A nanobody against an Actinomadura acyl carrier protein

The nanobody covered a mostly helical surface of the acyl carrier protein from Actinomadura, where exposed hydrophobic side chains lay among aspartates and glutamates. Every structure and outcome described here came from a computed view of that interface, with nothing measured at the bench.

Target sequence: MEVSETQVLQGIGEIVEDIIGVPADGLTLDTHLVDDRGLDSLAMVELGFALEDRFGVEIAEENIKDLVVVRDMVGYVLDRAARVAS

Starting nanobody: QVQLVESGGGSVQAGGSLRLSCAASGNIPSIRVMGWFRQAPGKEREGVAALVPGKGLTYYADSVKGRFTVSLDNAKNTVYLQMNSLKPEDTALYYCAASTKYVIRLWQNPGKYNYWGQGTQVTVSA

The predicted pose of the binder on its target:
């Protein structure tokens, strides 16, 4: 099955909630993961690794920490997933 | 299911070294983080070191940095804790733990780990 923007957005919300220990309600494409949700650099790495597991993609640690706006993270995951799918 | 078995504990004088082993069996591919914890009598269990298999990442408590090294032998599915320059305050029951999730920010939180060994005693005399 092809990975969708909605699936990735939902995945990010679930993972962020797991990382910060509180509900991540209202997460949108415009949400800033650091400024709006308080993820530090370790939490961003954790998010990236969890997305690798969920979507079967390879994510470079050095690239993930700069993708702090949800839209950019979603775009990155979708791009990597498209390269895996045939 | 994952099973963890620690070994290598013992008694040593201050300044000495010990190497702990944690042999993992069962559903090894499900493991995302391996950790070492310790618990001294009357104290809470505390995180000592952690390793993320396949990512080349390791983490240490400040109290052990520069003295302890965690490593992995993939062929044997065994995690080691090399403990050098041991101090009496390192005396504790040492546990190996594993998580099926990437527990990075909270790697020191024992509640984040699914599987635990029975522990191996380390005693450091002055």
């Amino acid at each position: 099955m092809e990975v969708s923007e909605t699936q990735v957005l939902q995945g990010i919300g679930e993972i962020v909630e797991d990382i910060i220990g509180v509900p991540a309600d209202g997460l949108t494409l415009d949400t800033h993961l650091v400024d709006d949700r308080g993820l530090d650099s370790l939490a961003m790495v954790e998010l990236g690794f969890a997305l690798e597991d969920r979507f079967g993609v390879e994510i470079a640690e050095e690239n993930i920490k700069d993708l702090v706006v949800v839209r950019d993270m979603v775009g990155y995951v979708l791009d990597r997933a498209a390269r895996v799918a045939s | 299911q994952v099973q963890l078995v620690e070994s290598g504990g013992g008694s040593v004088q201050a300044g000495g070294s010990l190497r702990l082993s944690c042999a993992a069996s069962g559903n090894i591919p499900s493991i995302r983080v391996m950790g070492w914890f310790r618990q001294a009598p009357g104290k809470e269990r505390e995180g000592v070191a952690a390793l993320v298999p396949g990512k080349g990442l390791t983490y240490y408590a400040d109290s052990v940095k520069g003295r302890f090294t965690v490593s992995l032998d993939n062929a044997k599915n065994t995690v080691y804790l090399q403990m050098n320059s041991l101090k009496p305050e390192d005396t504790a029951l040492y546990y190996c733990a594993a998580s099926t999730k990437y527990v990075i920010r909270l790697w020191q939180n024992p509640g984040k780990y699914n599987y635990w060994g029975q522990g191996t005693q380390v005693t450091v005399s002055a």

Numbering ran sequentially along each chain, without an antibody scheme. In the starting model, I104 of the binder's CDR3 lay against target L42, V45, E46 and F49. Binder R105 covered target I19, L42 and A43 and hydrogen-bonded to the I19 backbone, and the backbones of both binder residues bonded to target E46. Binder Y102 rested on target F49 and D53, with binder L57 also on F49. Binder R32, K55 and K101 formed salt bridges to target D53, E52 and D18, respectively. Each round was built on, and compared with, the best design so far, called the parent sequence.

In round 1, placing K112R in the parent sequence left predicted binding where it was. This CDR3 lysine had only grazed target D18, and arginine grazed D18 and E46. The swap kept the charge and formed no firm contact, and it was not retained.

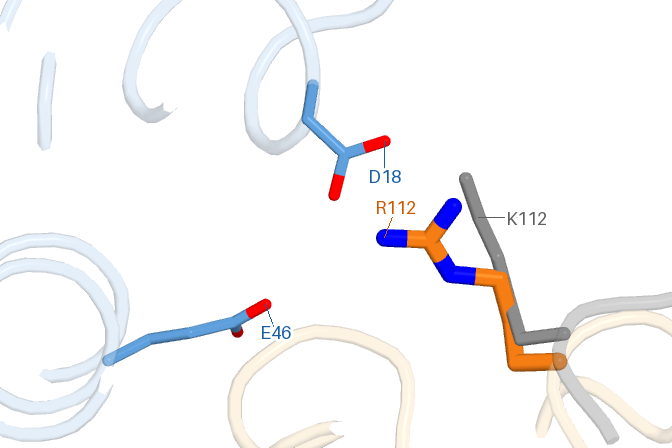
K112R near target D18 and E46, with the old side chain in gray, the new one in orange and target residues in blue. Throughout, dashed lines are the polar contacts of just the one model drawn; the text follows the consensus of the predictions, so the two can differ.

The G54R+R105Y+K112R variant of round 2 showed improved predicted binding and became the parent sequence. In CDR2, R54 formed a salt bridge to target D53, where glycine had made no lasting contact. Y105 gave up the arginine's hydrogen bond to target I19, but kept its packing and its backbone bond to E46 and also reached D40. R112 stayed on the fringe. Either the new charge pair or the broad aromatic face could have helped, and their effects were not separated.

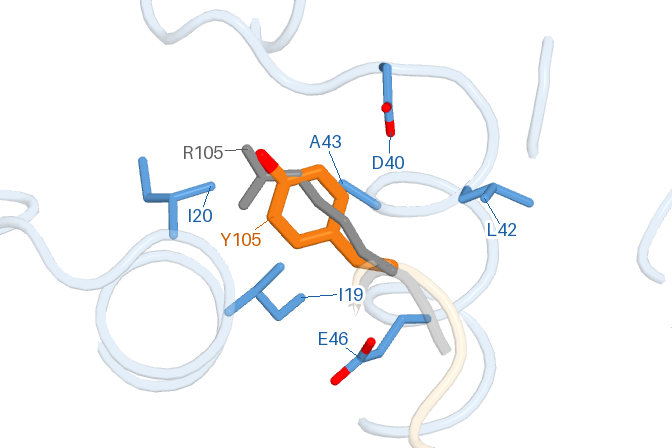
R105Y among target I19, I20, D40, L42, A43 and E46.

In round 3, the K55L variant was predicted to bind far less strongly and was dropped. This CDR2 lysine had laid its aliphatic stem on target F49 and paired its charge with E52. With leucine, the nanobody could not be placed reliably. Leucine offered hydrocarbon but no charge, so the salt bridge was plausibly what was missed.

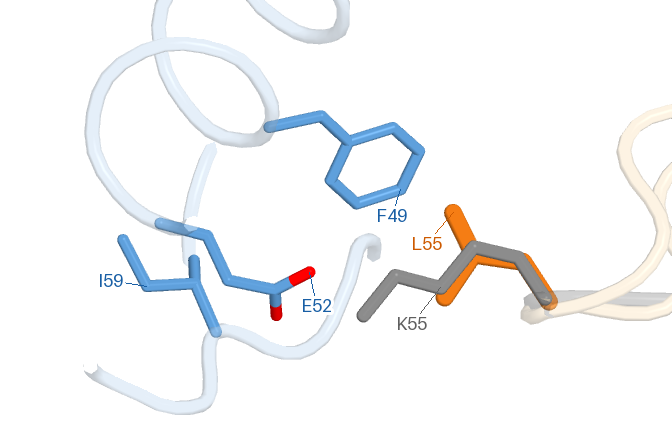
K55L laid onto the earlier pose, with target F49, E52 and I59.

Introducing L57Y+Y102D+W107F in round 4 shifted predicted binding sharply for the worse, and the parent sequence stood. Binder L57 had contacted target F49 and E61, Y102 had covered F49 and D53, and W107 had only brushed L42. The variant had no dependable pose. I suspected the aspartate, which removed a ring and brought negative charge toward target D53, but the other swaps could have contributed.

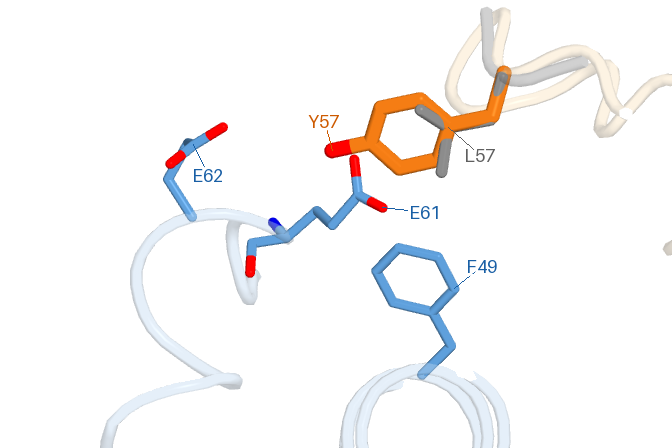
L57Y laid onto the earlier pose, with target F49, E61 and E62.

The I104L variant of round 5 showed essentially unchanged binding in the model and was not kept. Leucine lay on the same target residues, L42, V45, E46 and F49, and preserved the backbone bond to E46. Elsewhere, binder R112 gained a hydrogen bond to the target D18 backbone, while binder L57 left target E61. The patch seemed to accept either branching pattern at this size.

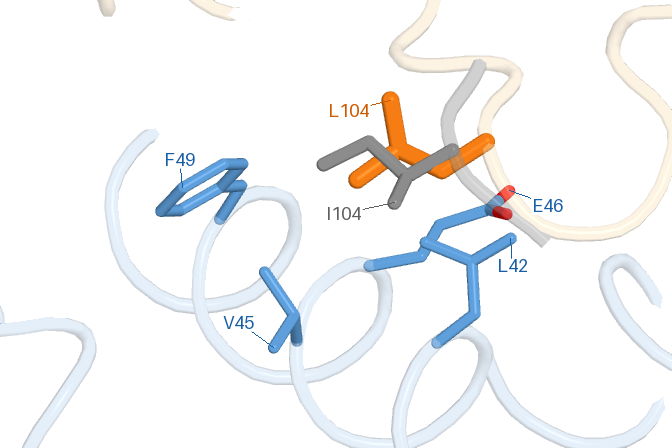
I104L against target L42, V45, E46 and F49.

In round 6, the L57F variant was expected to bind less strongly and was set aside. Phenylalanine still touched target F49 and E61, but binder Y59 lost its contact with target L42, and binder I104 came away from target V45. The bulkier ring in CDR2 may have been accommodated at the expense of neighbouring packing.

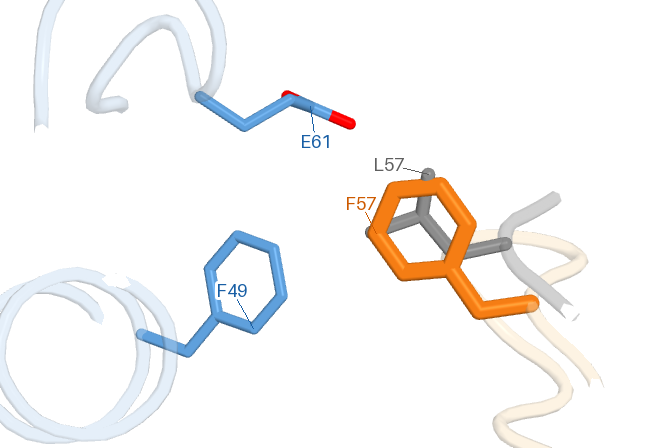
L57F beside target F49 and E61.

Putting K101L+Y105E+R112W into the parent sequence in round 7 made computed binding much poorer, and the swaps were discarded. Binder K101 and R112 had hovered near target D18, while Y105 had lain across target I19, D40, L42 and A43. No convincing complex emerged. Removing two positive charges and adding a negative one probably suited this acidic surface badly, quite apart from the loss of the ring.

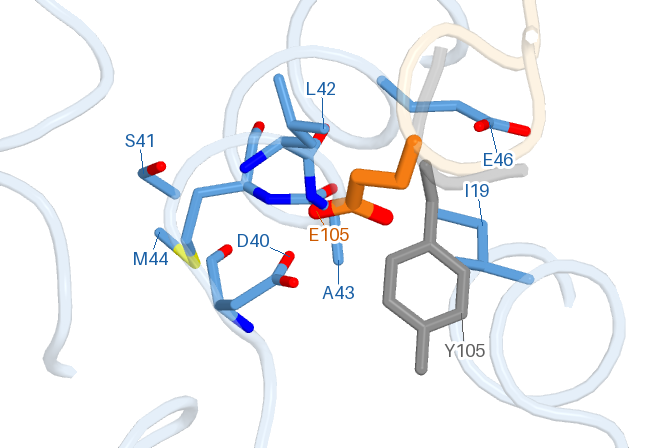
Y105E laid onto the earlier pose, with target residues including I19, D40, L42, A43 and E46.

The R112K variant of round 8 showed improved predicted binding and was carried forward. Arginine had only skimmed target D18, I19 and E46, whereas the restored lysine hydrogen-bonded to the D18 backbone, and binder Y105 gained contact with target I20. Lysine apparently fitted this setting better. The reversal also indicated that the gain in round 2 had come from G54R, R105Y or both.

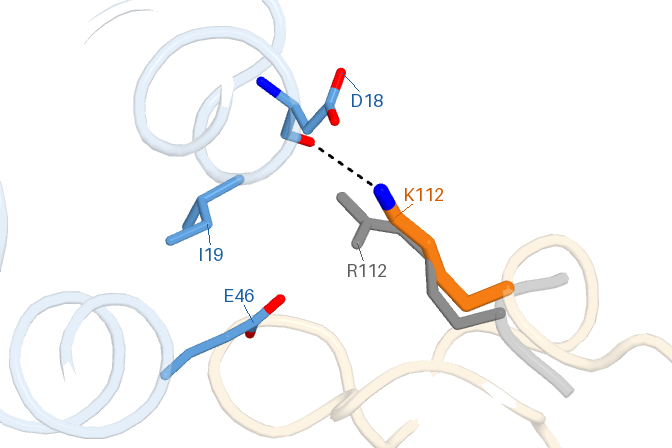
R112K near target D18, I19 and E46.

In round 9, the Y102R+I104H+L106K variant was predicted to bind much more weakly and was rejected. Binder Y102 and I104 had together covered target L42, V45, E46, F49 and D53, while L106 had scarcely reached I19 and E46. The variant's position on the target was uncertain. Polar side chains presumably made a poor cover for the hydrophobic patch, though no single swap could be blamed.

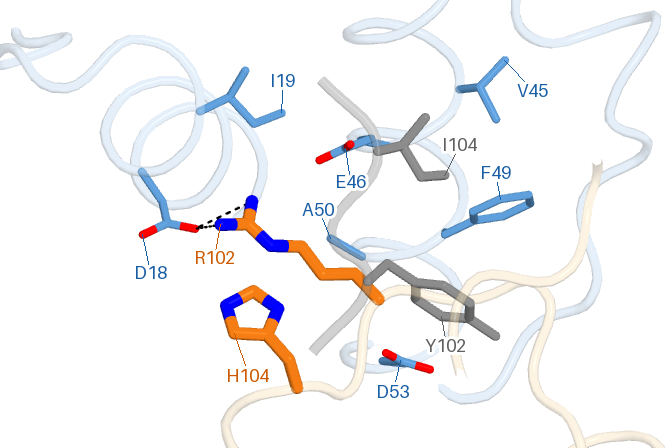
Y102R and I104H, with target residues including V45, E46, F49 and D53.

Placing V103L in the parent sequence in round 10 shifted modelled binding steeply downward, so valine stayed. It had made only a glancing contact with target E46, yet leucine left no trustworthy pose. The contacts did not explain this. Lying between binder Y102 and I104, the valine may have helped to shape the loop.

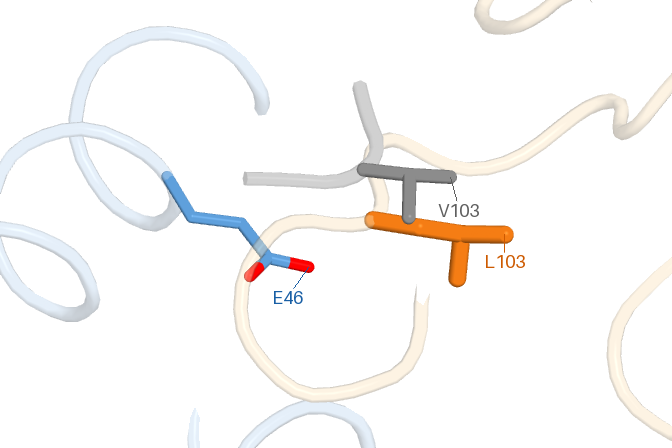
V103L beside target E46.

The S99N variant of round 11 showed improved computed binding and became the parent sequence. Neither serine nor asparagine at this CDR3 position touched the target consistently, so the contacts offered no explanation. An effect on the loop's own conformation was possible, but only a guess.

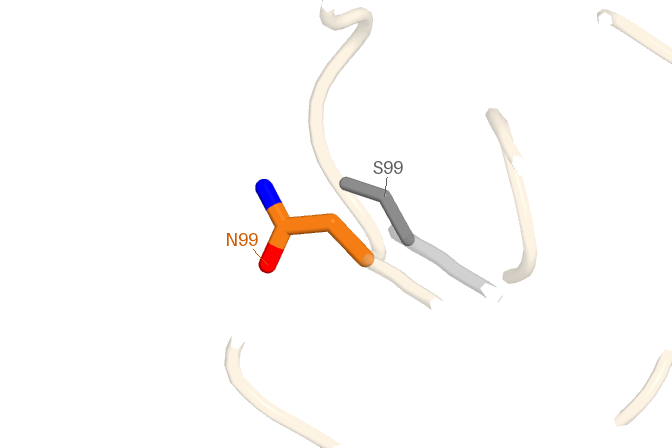
S99N, with no target residue close enough to be drawn.

In round 12, the R32K+Y105L+L106R variant was expected to bind far less strongly and was not kept. In CDR1, lysine lost the arginine's salt bridge and packing with target D53, and the pose shifted. Binder L105 sat on target L42, V45, E46 and F49, away from the tyrosine's site around I19, while R106, replacing a peripheral leucine, paired with target D40. Binder Y102 moved from target F49 and D53 to D18 and I19, and binder V103 met F49 as L57 left it. The new contacts apparently did not make up for the old arrangement.

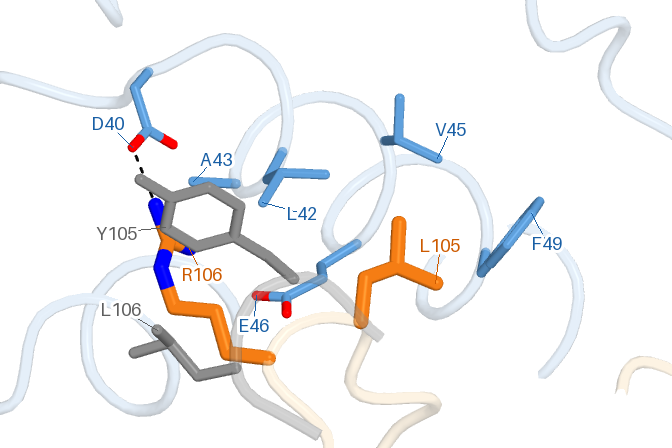
Y105L and L106R, with the old binder laid onto the new pose near target D40, L42, A43, V45, E46 and F49.

Adding R32Q+I104S+Y105E in round 13 lowered predicted binding greatly, and the parent sequence was retained. Binder R32 had paired with target D53, I104 had rested on L42, E46 and F49, and Y105 on I19, I20, D40 and A43. The variant could not be positioned with confidence. It had lost a positive charge and much nonpolar surface and gained an acid near target D40, any of which might have hurt.

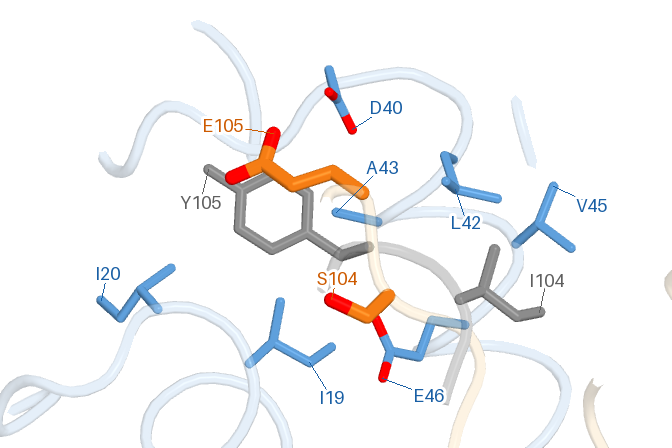
Y105E and I104S, with target residues including I19, D40, L42, V45 and E46.

The I104L+L106R+K112R variant of round 14 showed improved binding in the model, and all three swaps were carried forward. L104 picked up target V45, which isoleucine had by then stopped touching. R112 exchanged the lysine's backbone hydrogen bond for salt bridges to target D18 and E46. R106 made no persistent contact where leucine had brushed target I19, and binder Y105 let go of target I20. The salt bridges and fuller packing were plausible causes, but I104L and K112R had each been neutral alone in earlier parents, so the combination or the background seemed to matter.

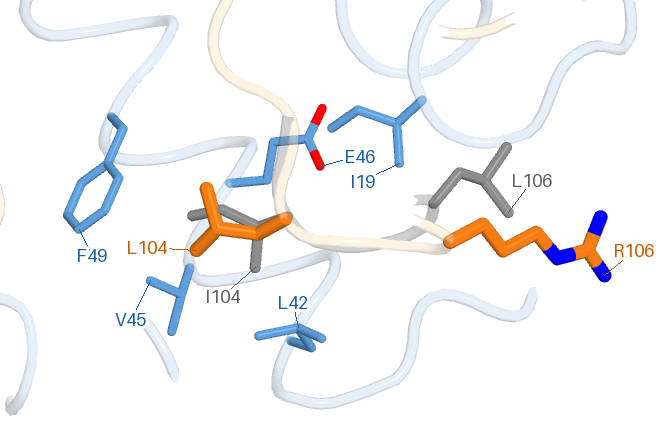
I104L and L106R, with target I19, L42, V45, E46 and F49.

In round 15, the K55E variant was predicted to bind far more weakly and was dropped. Lysine had still been lying on target F49 and pairing with E52, and glutamate gave no credible pose. Repulsion from E52 was likely, but since neutral leucine had also fared badly, losing the lysine may have been enough.

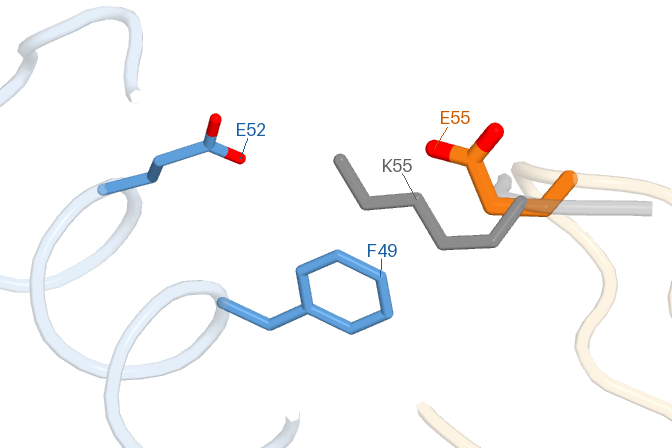
K55E laid onto the earlier pose, with target F49 and E52.

Bringing R32N+R54V+L57I into the parent sequence in round 16 made modelled binding much worse, and none of the swaps was kept. Binder R32 had held its salt bridge to target D53, while R54 and L57 by then only grazed D53 and F49, respectively. No reliable complex was obtained. Taking both arginines away from target D53 seemed the likeliest cause, although neither was changed alone.

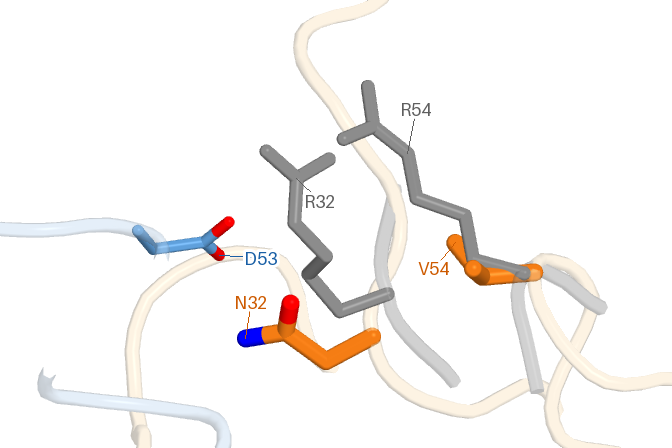
R32N and R54V laid onto the earlier pose, with target D53.

The L104Y variant of round 17 showed greatly reduced predicted binding and was discarded. Leucine had fitted against target L42, V45, E46 and F49, whereas tyrosine left the placement unresolved. Its long, rigid ring was probably too large for a site where the binder's backbone also came close enough to bond to E46.

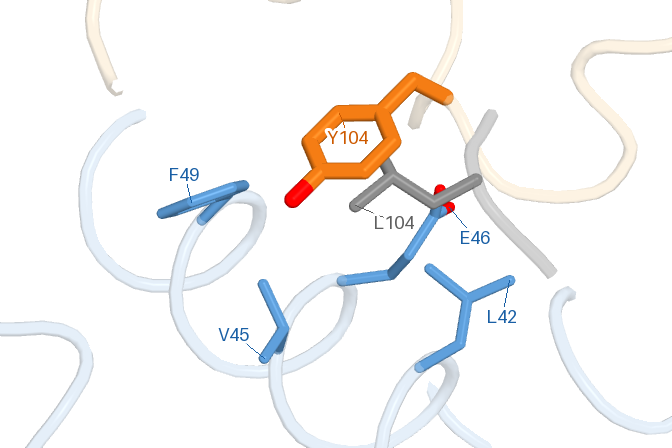
L104Y against target L42, V45, E46 and F49.

In round 18, the Y102F+L104I+Y105F variant was expected to bind much less strongly and was rejected. Binder Y102 had lain on target F49 and D53, L104 on the central patch, and Y105 on I19, D40 and A43. Conservative as the swaps were, no dependable pose remained. Isoleucine had served at 104 before, which cast suspicion on the missing tyrosine hydroxyls, but neither had shown a hydrogen bond to the target, so the contacts left the loss unexplained.

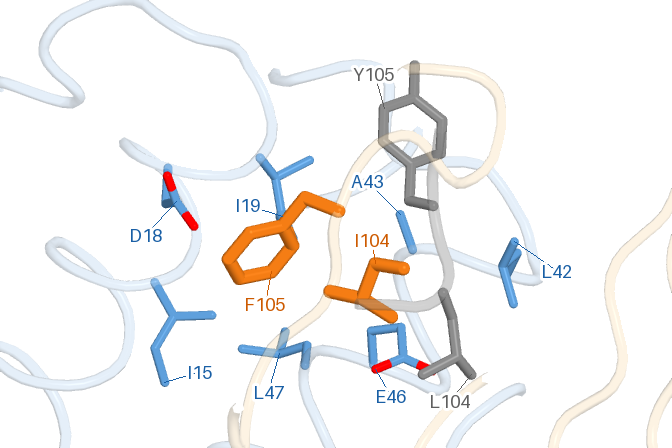
Y105F and L104I, with target residues including D18, I19, L42, A43 and E46.

The best design overall came from round 14 and carried G54R+S99N+I104L+R105Y+L106R+K112R. Its interface was modelled with confidence, and its predicted binding was far better than that of the starting nanobody.

Final nanobody: QVQLVESGGGSVQAGGSLRLSCAASGNIPSIRVMGWFRQAPGKEREGVAALVPRKGLTYYADSVKGRFTVSLDNAKNTVYLQMNSLKPEDTALYYCAANTKYVLYRWQNPGRYNYWGQGTQVTVSA

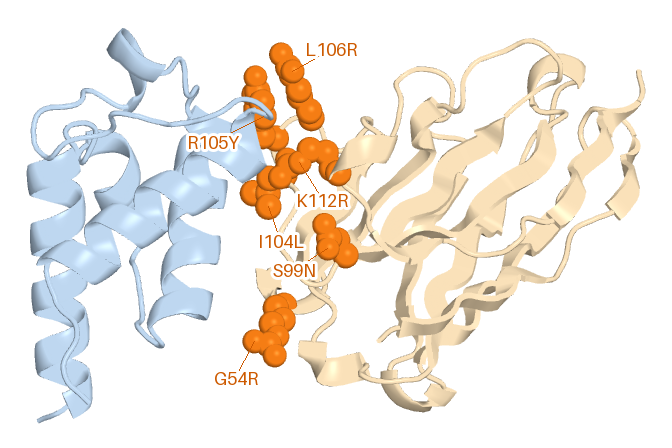
The whole final complex, with the target in pale blue, the binder in pale orange and side chains that differ from the start as orange spheres.

Taken together, the predictions favored a binder that covered the target's hydrophobic patch with CDR3 and met the surrounding acids with positive charge. At the centre they favored leucine or isoleucine at 104 against target L42, V45 and F49, flanked by tyrosines at 102 and 105, with the backbones of 104 and 105 bonded to target E46. Around the rim they favored K55 at target E52, R32 at D53, K101 at D18 and, in the final setting, R112 at D18 and E46. Binder N99 and V103 were preferred for reasons the contacts did not reveal, while the case for R32, R54, K101, R106 and the tyrosines rested on combined swaps. The things to avoid were aromatic bulk at 57 or 104, leucine at 103, loss of the lysine at 55, and combinations that removed positive charge from the rim, replaced the tyrosines or put polar side chains over the hydrophobic patch.